# Designing a minibinder against a DUF676 domain

The binder covers a largely hydrophobic surface on a DUF676 domain-containing protein from flowering plants (Mesangiospermae). The target offers an exposed β-strand, flanked by helices and loops. The 73-residue binder pairs its third strand with that edge and lays its helix alongside. All structures and binding outcomes here are computed, not measured.

Target sequence: MGFALLDEFTPRLDEDDSVKEILSKKQLPEQCGISHSASSPPQPKSIILGFSKGGILLNQILTELAHFNSNSSRFTRRSTTNDTDSVSECFPISKDSFLHSISEIHYIDVGLNCSGAYITNLDVIKNITSDDPSSSFRIVLHGTPRQWCDKDRPWIKKEKDKLLQILKDEAQTSNGRLEVVERFYFANMATSLHMHFEIIKELNTS

Starting binder: MKEPVYVFEDDGGLRIIPWLSGNDIIIFIQADENSNFKYLRDPDKEKKKSILDLILKYLREFKKLREKLKKRR

Here is the predicted structure of the unmutated complex.
């Protein structure tokens, strides 16, 4: 059913520079983070955002995370360089430490000219949260009418709705360890390519 | 004050931009019109790098750059 052969057209260069500037000015989730912090410094968290066609890489990251969680104990994921390292030297540069560090995934106006824009594999989604009761994981789906109301590419909305439902079902059994949020931007406006890039300026990551 | 962020263009127009927000690592991922994504059932057989390997490559370079910038007198 799903295959991901791509011929995605995306404006380049100027949008990339704009995204970097916008993201460098936003204070992503840190302000929402609660510093309880009497003890040792918390491990770094990784927050991954995929824009437009970049959402395919998020699908793959979730697949690899699910594989990681299924096949290994979280506690043995490291030969932790724990206790001895400064916080800055604990930067997650190994596969296992990076996967363990992922705390948020943001799909941002994701779209594809063929099916496979959003992963809908139940076995993957059932395994994206670890067994660690102190862990948490948040997925946010951000979209505009340009992607979610595109009559010429109806698989985008269909796949998004299916993924959202699977995530909601999984969240209900997660004891608060999985959070799912959907945000729909410019809902009352006519579809345009411009809104596809404007979402980045209006992005609410909380 | 802001840490430098390298924008890496890879084969097929993939961009992976690592960033710091306090202690958190932000990774922005975009693929442009020139990127070609294949569904790879057996990437090891094809000797292709995983997406995760590519992300780790950029994170290692970002860490190196951060450490250079910390070495001030």
């Amino acid at each position: 059913m799903g295959f991901a052969l791509l011929d995605e057209f995306t404006p380049r260069l100027d949008e990339d520079d704009s995204v970097k500037e916008i993201l460098s000015k936003k204070q992503l989730p840190e302000q929402c983070g609660i510093s309880h912090s009497a003890s040792s410094p918390p491990q770094p968290k990784s927050i991954i955002l995929g824009f437009s066609k970049g959402g395919i890489l998020l699908n793959q990251i979730l697949t690899e995370l699910a594989h990681f969680n299924s096949n290994s104990s979280r506690f043995t994921r490291r030969s932790t360089t724990n206790d001895t390292d400064s916080v800055s030297e604990c930067f997650p540069i190994s596969k296992d430490s990076f996967l363990h560090s992922i705390s948020e995934i943001h799909y941002i106006d994701v779209g594809l000219n063929c099916s496979g824009a959003y992963i809908t594999n139940l076995d993957v989604i059932k395994n994206i949260t670890s067994d660690d009761p102190s862990s948490s994981f948040r997925i946010v789906l951000h979209g505009t009418p340009r992607q979610w109301c595109d009559k010429d590419r109806p698989w985008i909305k269909k796949e998004k709705d299916k993924l959202l439902q699977i995530l909601k079902d999984e969240a209900q059994t997660s004891n608060g360890r999985l959070e799912v949020v959907e945000r729909f931007y410019f809902a009352n406006m006519a579809t345009s390519l411009h809104m596809h890039f404007e979402i980045i300026k209006e992005l609410n990551t909380s | 004050m802001k840490e430098p962020v390298y924008v890496f263009e890879d084969d097929g127009g993939l961009r992976i931009i690592p960033w710091l927000s306090g202690n958190d690592i932000i990774i922005f991922i975009q693929a442009d019109e020139n990127s070609n994504f294949k569904y790879l059932r057996d990437p090891d057989k094809e000797k292709k790098k995983s997406i995760l390997d590519l992300i780790l490559k950029y994170l290692r370079e970002f860490k190196k750059l951060r450490e250079k910038l910390k070495k001030r007198r």

Substitutions are always in the binder. Each design is built on and compared with the baseline, the best binder so far.

## Around the target's Lys53 and Phe91

The first design combines Ala31Leu and Glu33Ala. Ala31, in the third strand, rests against target Lys53, while Glu33, in the following loop, grazes target Phe9. In silico, affinity is on par with the baseline. The longer leucine also reaches target Ile56, and Ala33 brushes Lys53. The binder shifts and its Gln30 leaves target Phe51, so gains and losses may cancel.

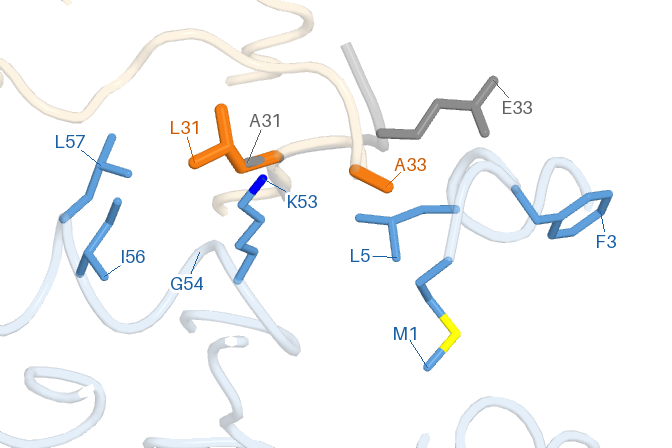
Ala31Leu and Glu33Ala near target Lys53 and Ile56, with the old binder laid onto the new pose, old side chains in gray, new ones in orange and target residues in blue. Dashes in these pictures mark polar contacts in a single prediction; the text follows the consensus of the predictions, so the two can differ.

Glu9Met, in the first strand, and Asn36Glu, in a loop, replace residues with no lasting target contact. With both in place, the binder is predicted to match the baseline. Neither new side chain engages the target, which probably explains the indifference.

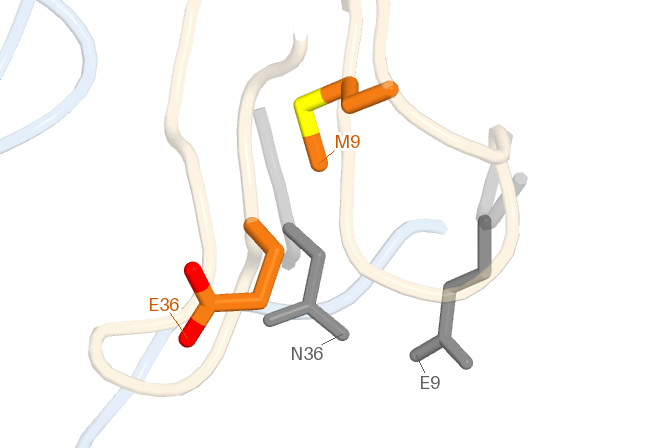
Glu9Met and Asn36Glu, with the old binder laid onto the new pose and no target residue close enough to draw.

Glu33Tyr revisits the loop near target Phe9, and Lys63Trp replaces a helix residue lying against target Phe91. Here the computed call is that binding is flat. Tyr33 makes a backbone hydrogen bond with target Lys53, and Trp63 stays against Phe91 while hydrogen-bonding to its backbone. Extra hydrogen bonds need not pay, since polar groups give up water to form them.

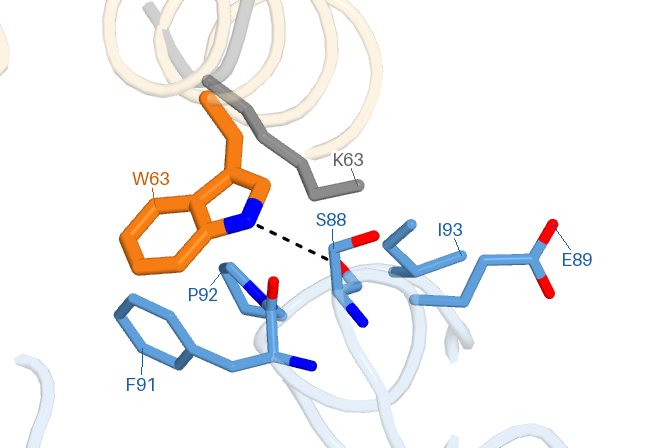
Lys63Trp beside target Phe91, Pro92 and Ile93.

Leu14Gln and Phe37Leu alter a second-strand residue touching target Leu57 and a loop residue touching target Ile56. The predicted verdict on binding is steady. Gln14 only skims Leu57, but Leu37 moves onto it, perhaps replacing the lost hydrophobic cover.

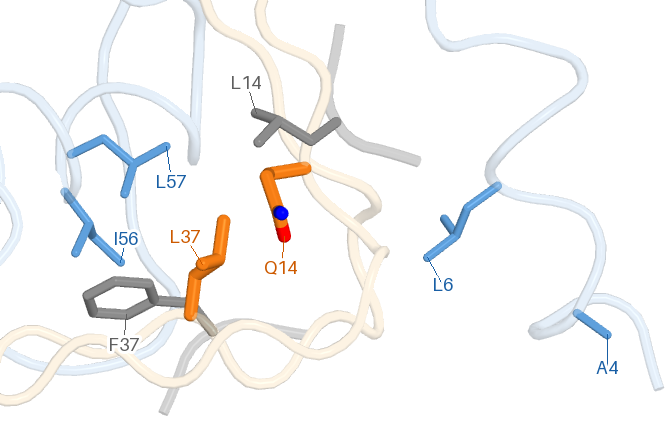
Leu14Gln and Phe37Leu near target Ile56 and Leu57.

In the helix, Lys63Arg and Arg66Asn change residues that meet target Phe91, the first closely and the second faintly. This binder is expected to match the baseline. Arg63 extends to target Ile93 and Asn66 settles against Phe91, while binder Leu59 loses that ring. Contact seems merely to be redistributed.

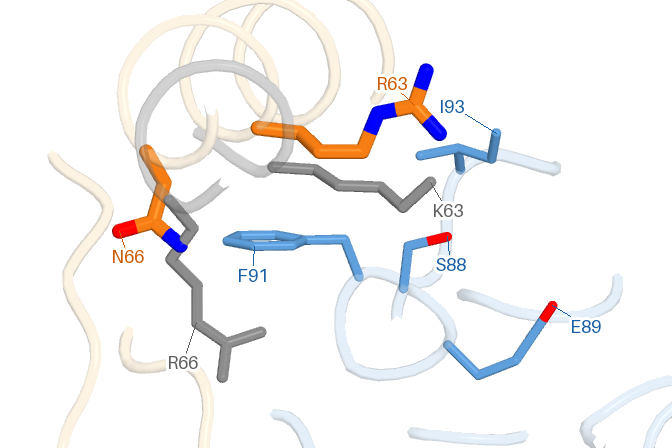
Lys63Arg and Arg66Asn near target Phe91 and Ile93.

## The paired strand, the helix and their loops

Phe28Tyr alters a third-strand ring nestled among target Val19, Leu23 and Phe51, and Arg66Lys alters the faint contact with target Phe91. Put simply, the binder is predicted to stick just as before. Both new residues keep the same partners, as suits changes that preserve an aromatic ring and a positive charge.

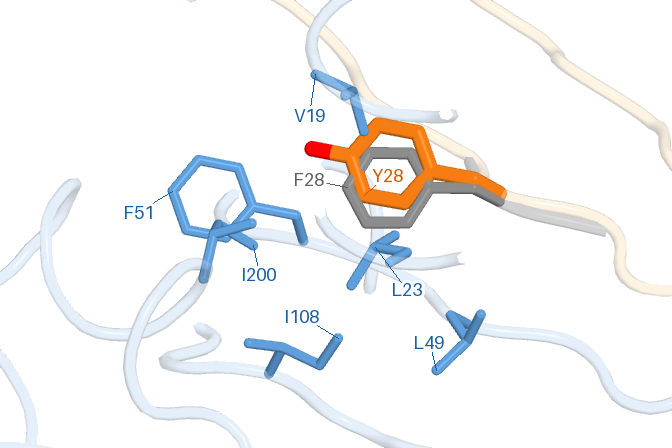
Phe28Tyr among target Val19, Leu23 and Phe51.

Next come Ser50Thr and Leu52Met. Ser50, in the loop before the helix, brushes target Glu64, and Leu52, in the helix, sits among target Glu64, Lys95, Phe98 and Leu99. In silico, affinity improves, and this design becomes the baseline. Thr50 makes no persistent contact, and Met52 keeps all those partners except Leu99. The binder settles differently, bringing its Val5 to target Gln60 and its Tyr6 to target Ile56. That repositioning may help, but neither substitution can be credited alone.

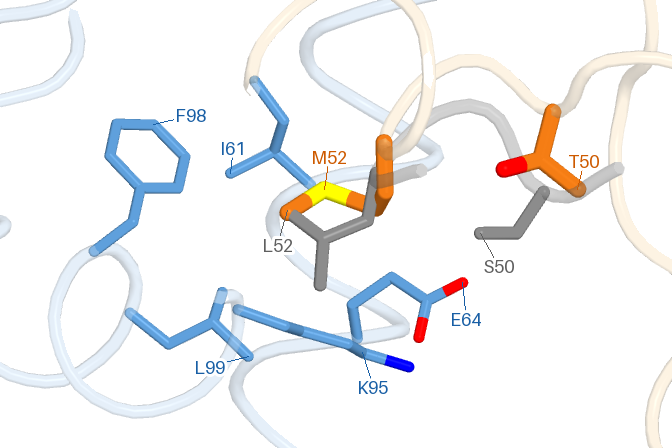
Ser50Thr and Leu52Met near target Glu64, Lys95, Phe98 and Leu99.

Ser35Gly changes a loop residue that makes a backbone hydrogen bond with target Lys53, and Lys70Asn changes a helix residue clear of the target. With these in place, the modelled binder appears to match the baseline. Neither new residue holds a contact, but binder Glu33 now bonds to Lys53, possibly standing in for the serine.

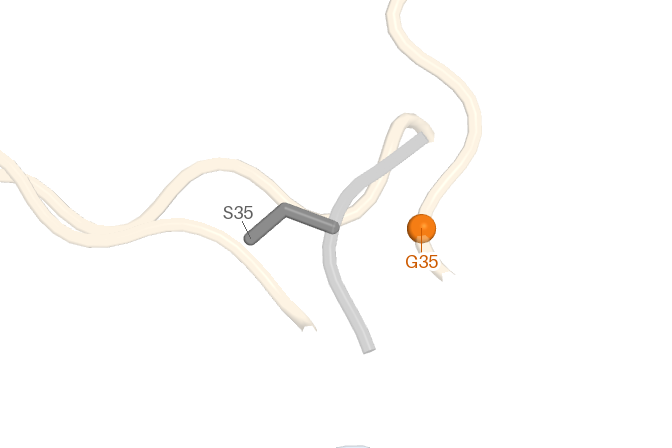
Ser35Gly, with no target residue close enough to draw.

Val5Ile affects a loop residue against target Gln60, and Phe8Leu a first-strand residue grazing target Leu57. The predicted call is that binding is flat. Ile5 now only brushes Gln60, and Leu8 falls out of contact, suggesting that these peripheral contacts contribute little.

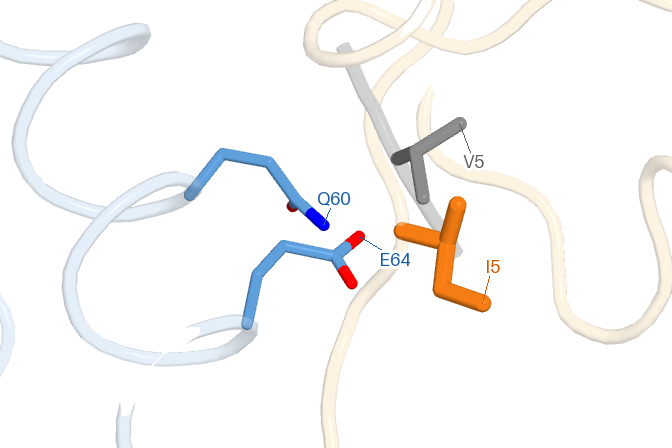
Val5Ile near target Gln60 and Glu64.

Ile27Leu and Ile29His lie in the paired strand. Ile27 bonds backbone to backbone with target Ile47 and Leu49, and its side chain meets Ile48 and Phe98. Ile29 pairs with target Leu49 and Phe51 and leans on Leu57. The computed verdict is that binding worsens. These contacts all survive, although the binder shifts and loses others, including the Ser35 bond to target Lys53. Polar histidine may suit this greasy site poorly, and both changes remove β-branched residues, which favor strands.

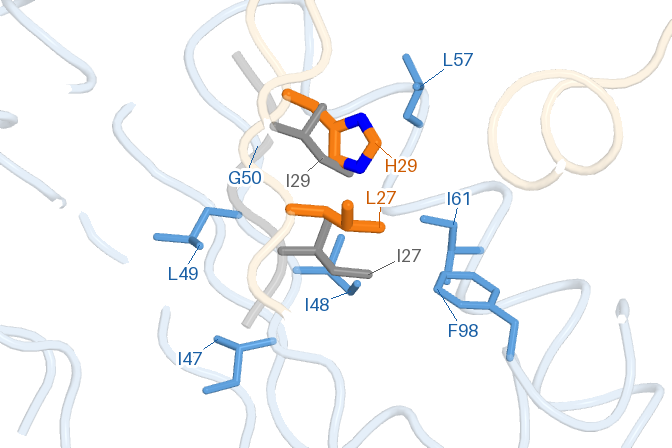
Ile27Leu and Ile29His along target Ile47 to Gly50, near Leu57 and Phe98.

## Facing the target's Asp16 and Lys53

Ser35Arg and Phe37Leu share a loop, where Ser35 bonds to target Lys53 and Phe37 spans target Lys53, Ile56 and Leu57. This binder is predicted to underperform the baseline. Arg35 keeps the backbone bond, but Leu37 holds only Ile56. Reduced cover or a positive charge near Lys53 could be responsible. Phe37Leu was tolerated earlier, so any cost it carries depends on context.

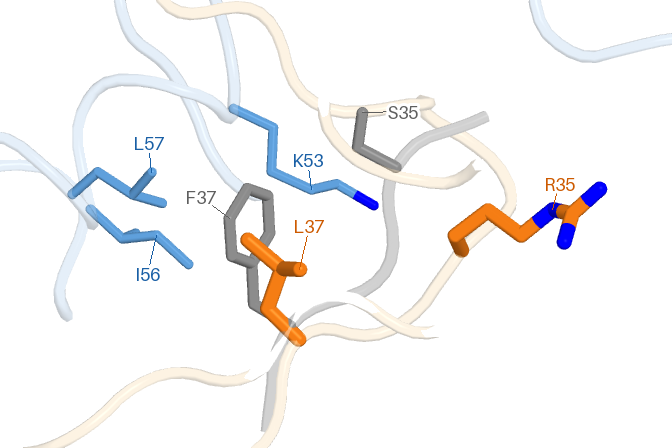
Ser35Arg and Phe37Leu beside target Lys53, Ile56 and Leu57.

Arg15Asn comes with Phe28Tyr. In the second strand, Arg15 forms a salt bridge with target Asp16 and bonds to the backbone of target Arg12 and Leu13. Phe28 here touches target Leu23 and Phe51. Put simply, the binder is expected to stick as tightly as before. Asn15 hydrogen-bonds to Asp16, and Tyr28 adds target Val19. The salt bridge appears dispensable.

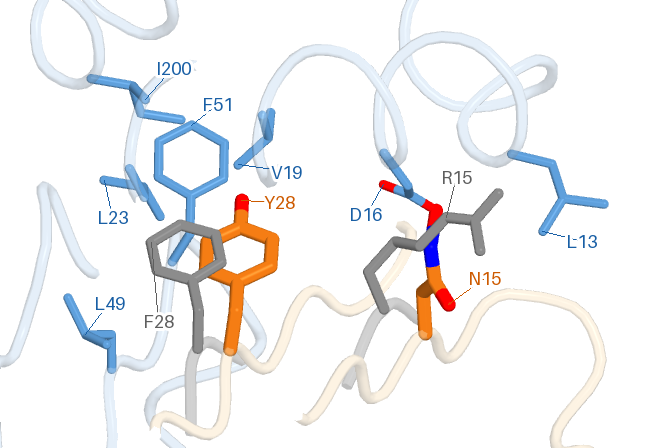
Arg15Asn and Phe28Tyr near target Asp16, Val19, Leu23 and Phe51.

Arg15Lys alters the same arginine, while Ala31Pro replaces a residue that touches target Lys53 and bonds to its backbone. In silico, affinity is level with the baseline. Lys15 has no stable partner, and Pro31, which lacks an amide hydrogen, loses the bond but rests against target Lys53 and Gly54. Neither set of polar contacts seems essential.

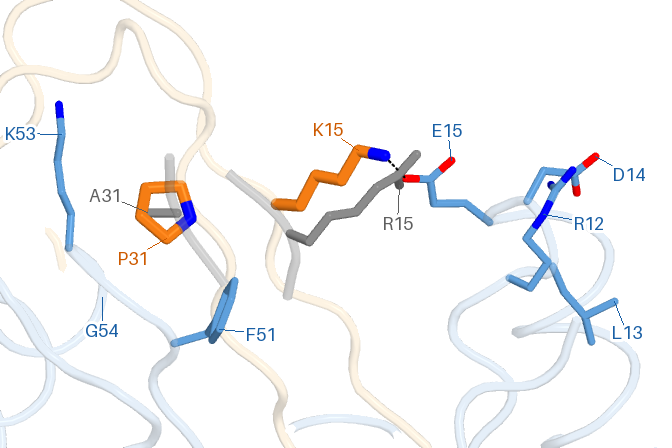
Arg15Lys and Ala31Pro near target Arg12, Leu13, Lys53 and Gly54.

## The helix and its neighbors

Phe37Leu now accompanies Met52Glu. Phe37 covers target Lys53, Ile56 and Leu57, and Met52 lies among target Glu64, Lys95 and Phe98. With this pair in place, the binder is predicted to fall short of the baseline. Leu37 gives up Leu57, and Glu52 disengages from the target. A carboxylate is plausibly unwelcome beside Phe98 and the negative Glu64, though Leu37 may share the cost.

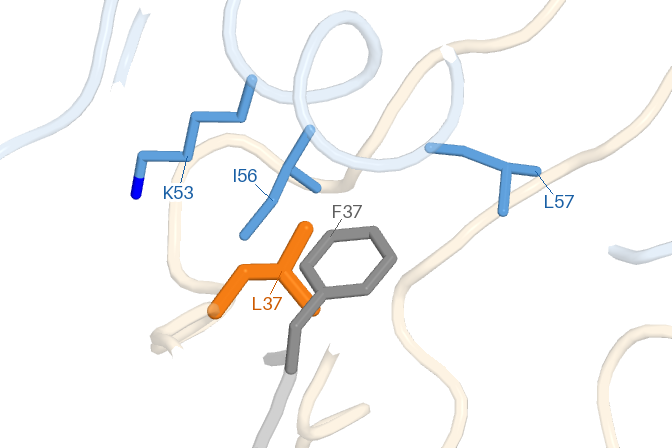
Phe37Leu beside target Lys53, Ile56 and Leu57.

Asp32Glu lengthens a loop residue that grazes target Lys53, and Met52Leu restores the original side chain among target Glu64, Lys95 and Phe98. The computed call is that binding is up, making this the new baseline. Leu52 regains target Leu99, while Glu32 still only skims Lys53. As the binder shifts, its Ile29 gains target Ile48 and Gly54, and its Val5 and Tyr6 let go of Gln60 and Ile56. Closer hydrophobic packing may help, but both directions of the leucine–methionine swap accompany predicted gains, so neither residue is clearly superior.

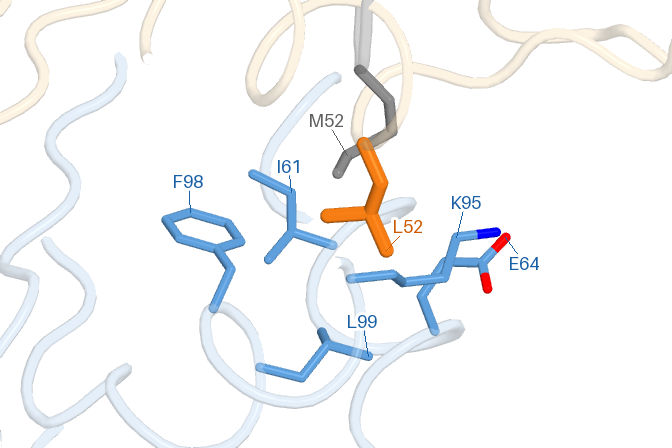
Met52Leu among target Glu64, Lys95, Phe98 and Leu99.

Further along the helix are Glu61Tyr and Leu65Met. Glu61 has no regular target partner, and Leu65 lightly touches target Phe3. The predicted verdict is weaker binding. Neither new residue engages the target, so their own contacts explain little. The effect may be indirect, as the binder moves and its Ile29 and Leu40 lose target Gly54 and Leu57, respectively.

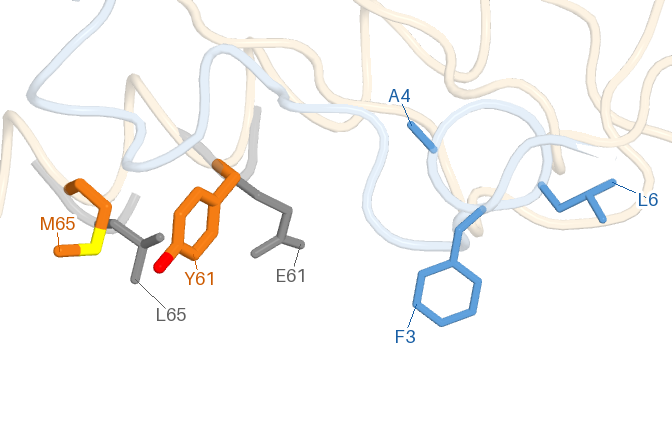
Glu61Tyr and Leu65Met, with target Phe3, Ala4 and Leu6.

Val5Trp enlarges a residue that now brushes target Phe9 and Lys20, and Ile27Tyr enlarges the strand residue against target Ile48 and Phe98. This binder is expected to underperform the baseline. Trp5 reaches target Glu64 and His67, while Tyr27 keeps the old contacts and hydrogen-bonds to target Ser46. However, binder Leu56 and Leu59 both lose Phe98. The tyrosine may crowd the helix away, although its effect cannot be separated from the tryptophan's.

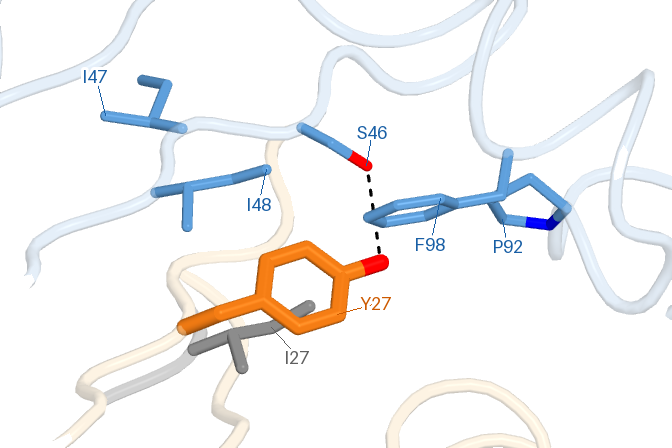
Ile27Tyr near target Ser46, Ile48 and Phe98.

## What this target wants from a binder

The best design overall carries Asp32Glu and Ser50Thr, with Leu52 restored. It is predicted to bind better than the starting binder, and its modelled interface is confident.

Final binder: MKEPVYVFEDDGGLRIIPWLSGNDIIIFIQAEENSNFKYLRDPDKEKKKTILDLILKYLREFKKLREKLKKRR

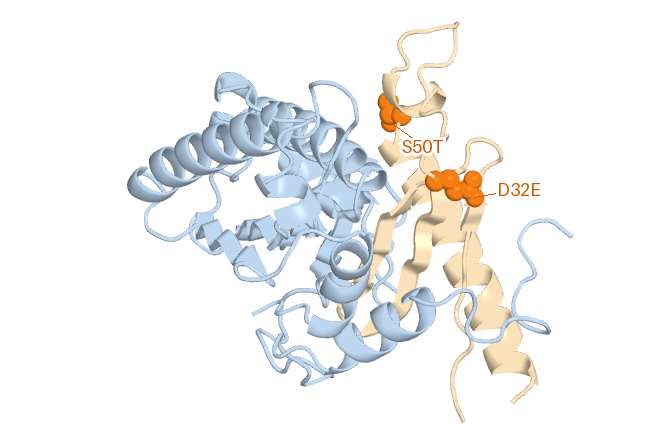
The final complex, with the target in pale blue, the binder in pale orange and side chains that differ from the start as orange spheres.

The predictions favor a strand whose residues 25, 27 and 29 pair with the target's backbone from Lys45 to Phe51. They favor keeping isoleucine at 27 and 29, with either phenylalanine or tyrosine at 28 facing target Phe51.

On the helix, they favor hydrophobic side chains around target Phe98: leucine or methionine at 52, alongside Ile55, Leu56 and Leu59, which were never varied. Phe37 is the safer cover for target Ile56, while binder positions 15, 31, 33, 63 and 66 accept varied chemistry. Glu32 and Thr50 are worth retaining, although their individual roles remain unresolved.

The predictions disfavor designs with glutamate at 52, histidine at 29, tyrosine at 27 or arginine at 35, as well as the Glu61Tyr and Leu65Met pair. Each was tried only with a companion change, so these warnings are provisional. Overall, the predictions favor preserving the hydrophobic fit around the paired strand over adding polar contacts at the rim.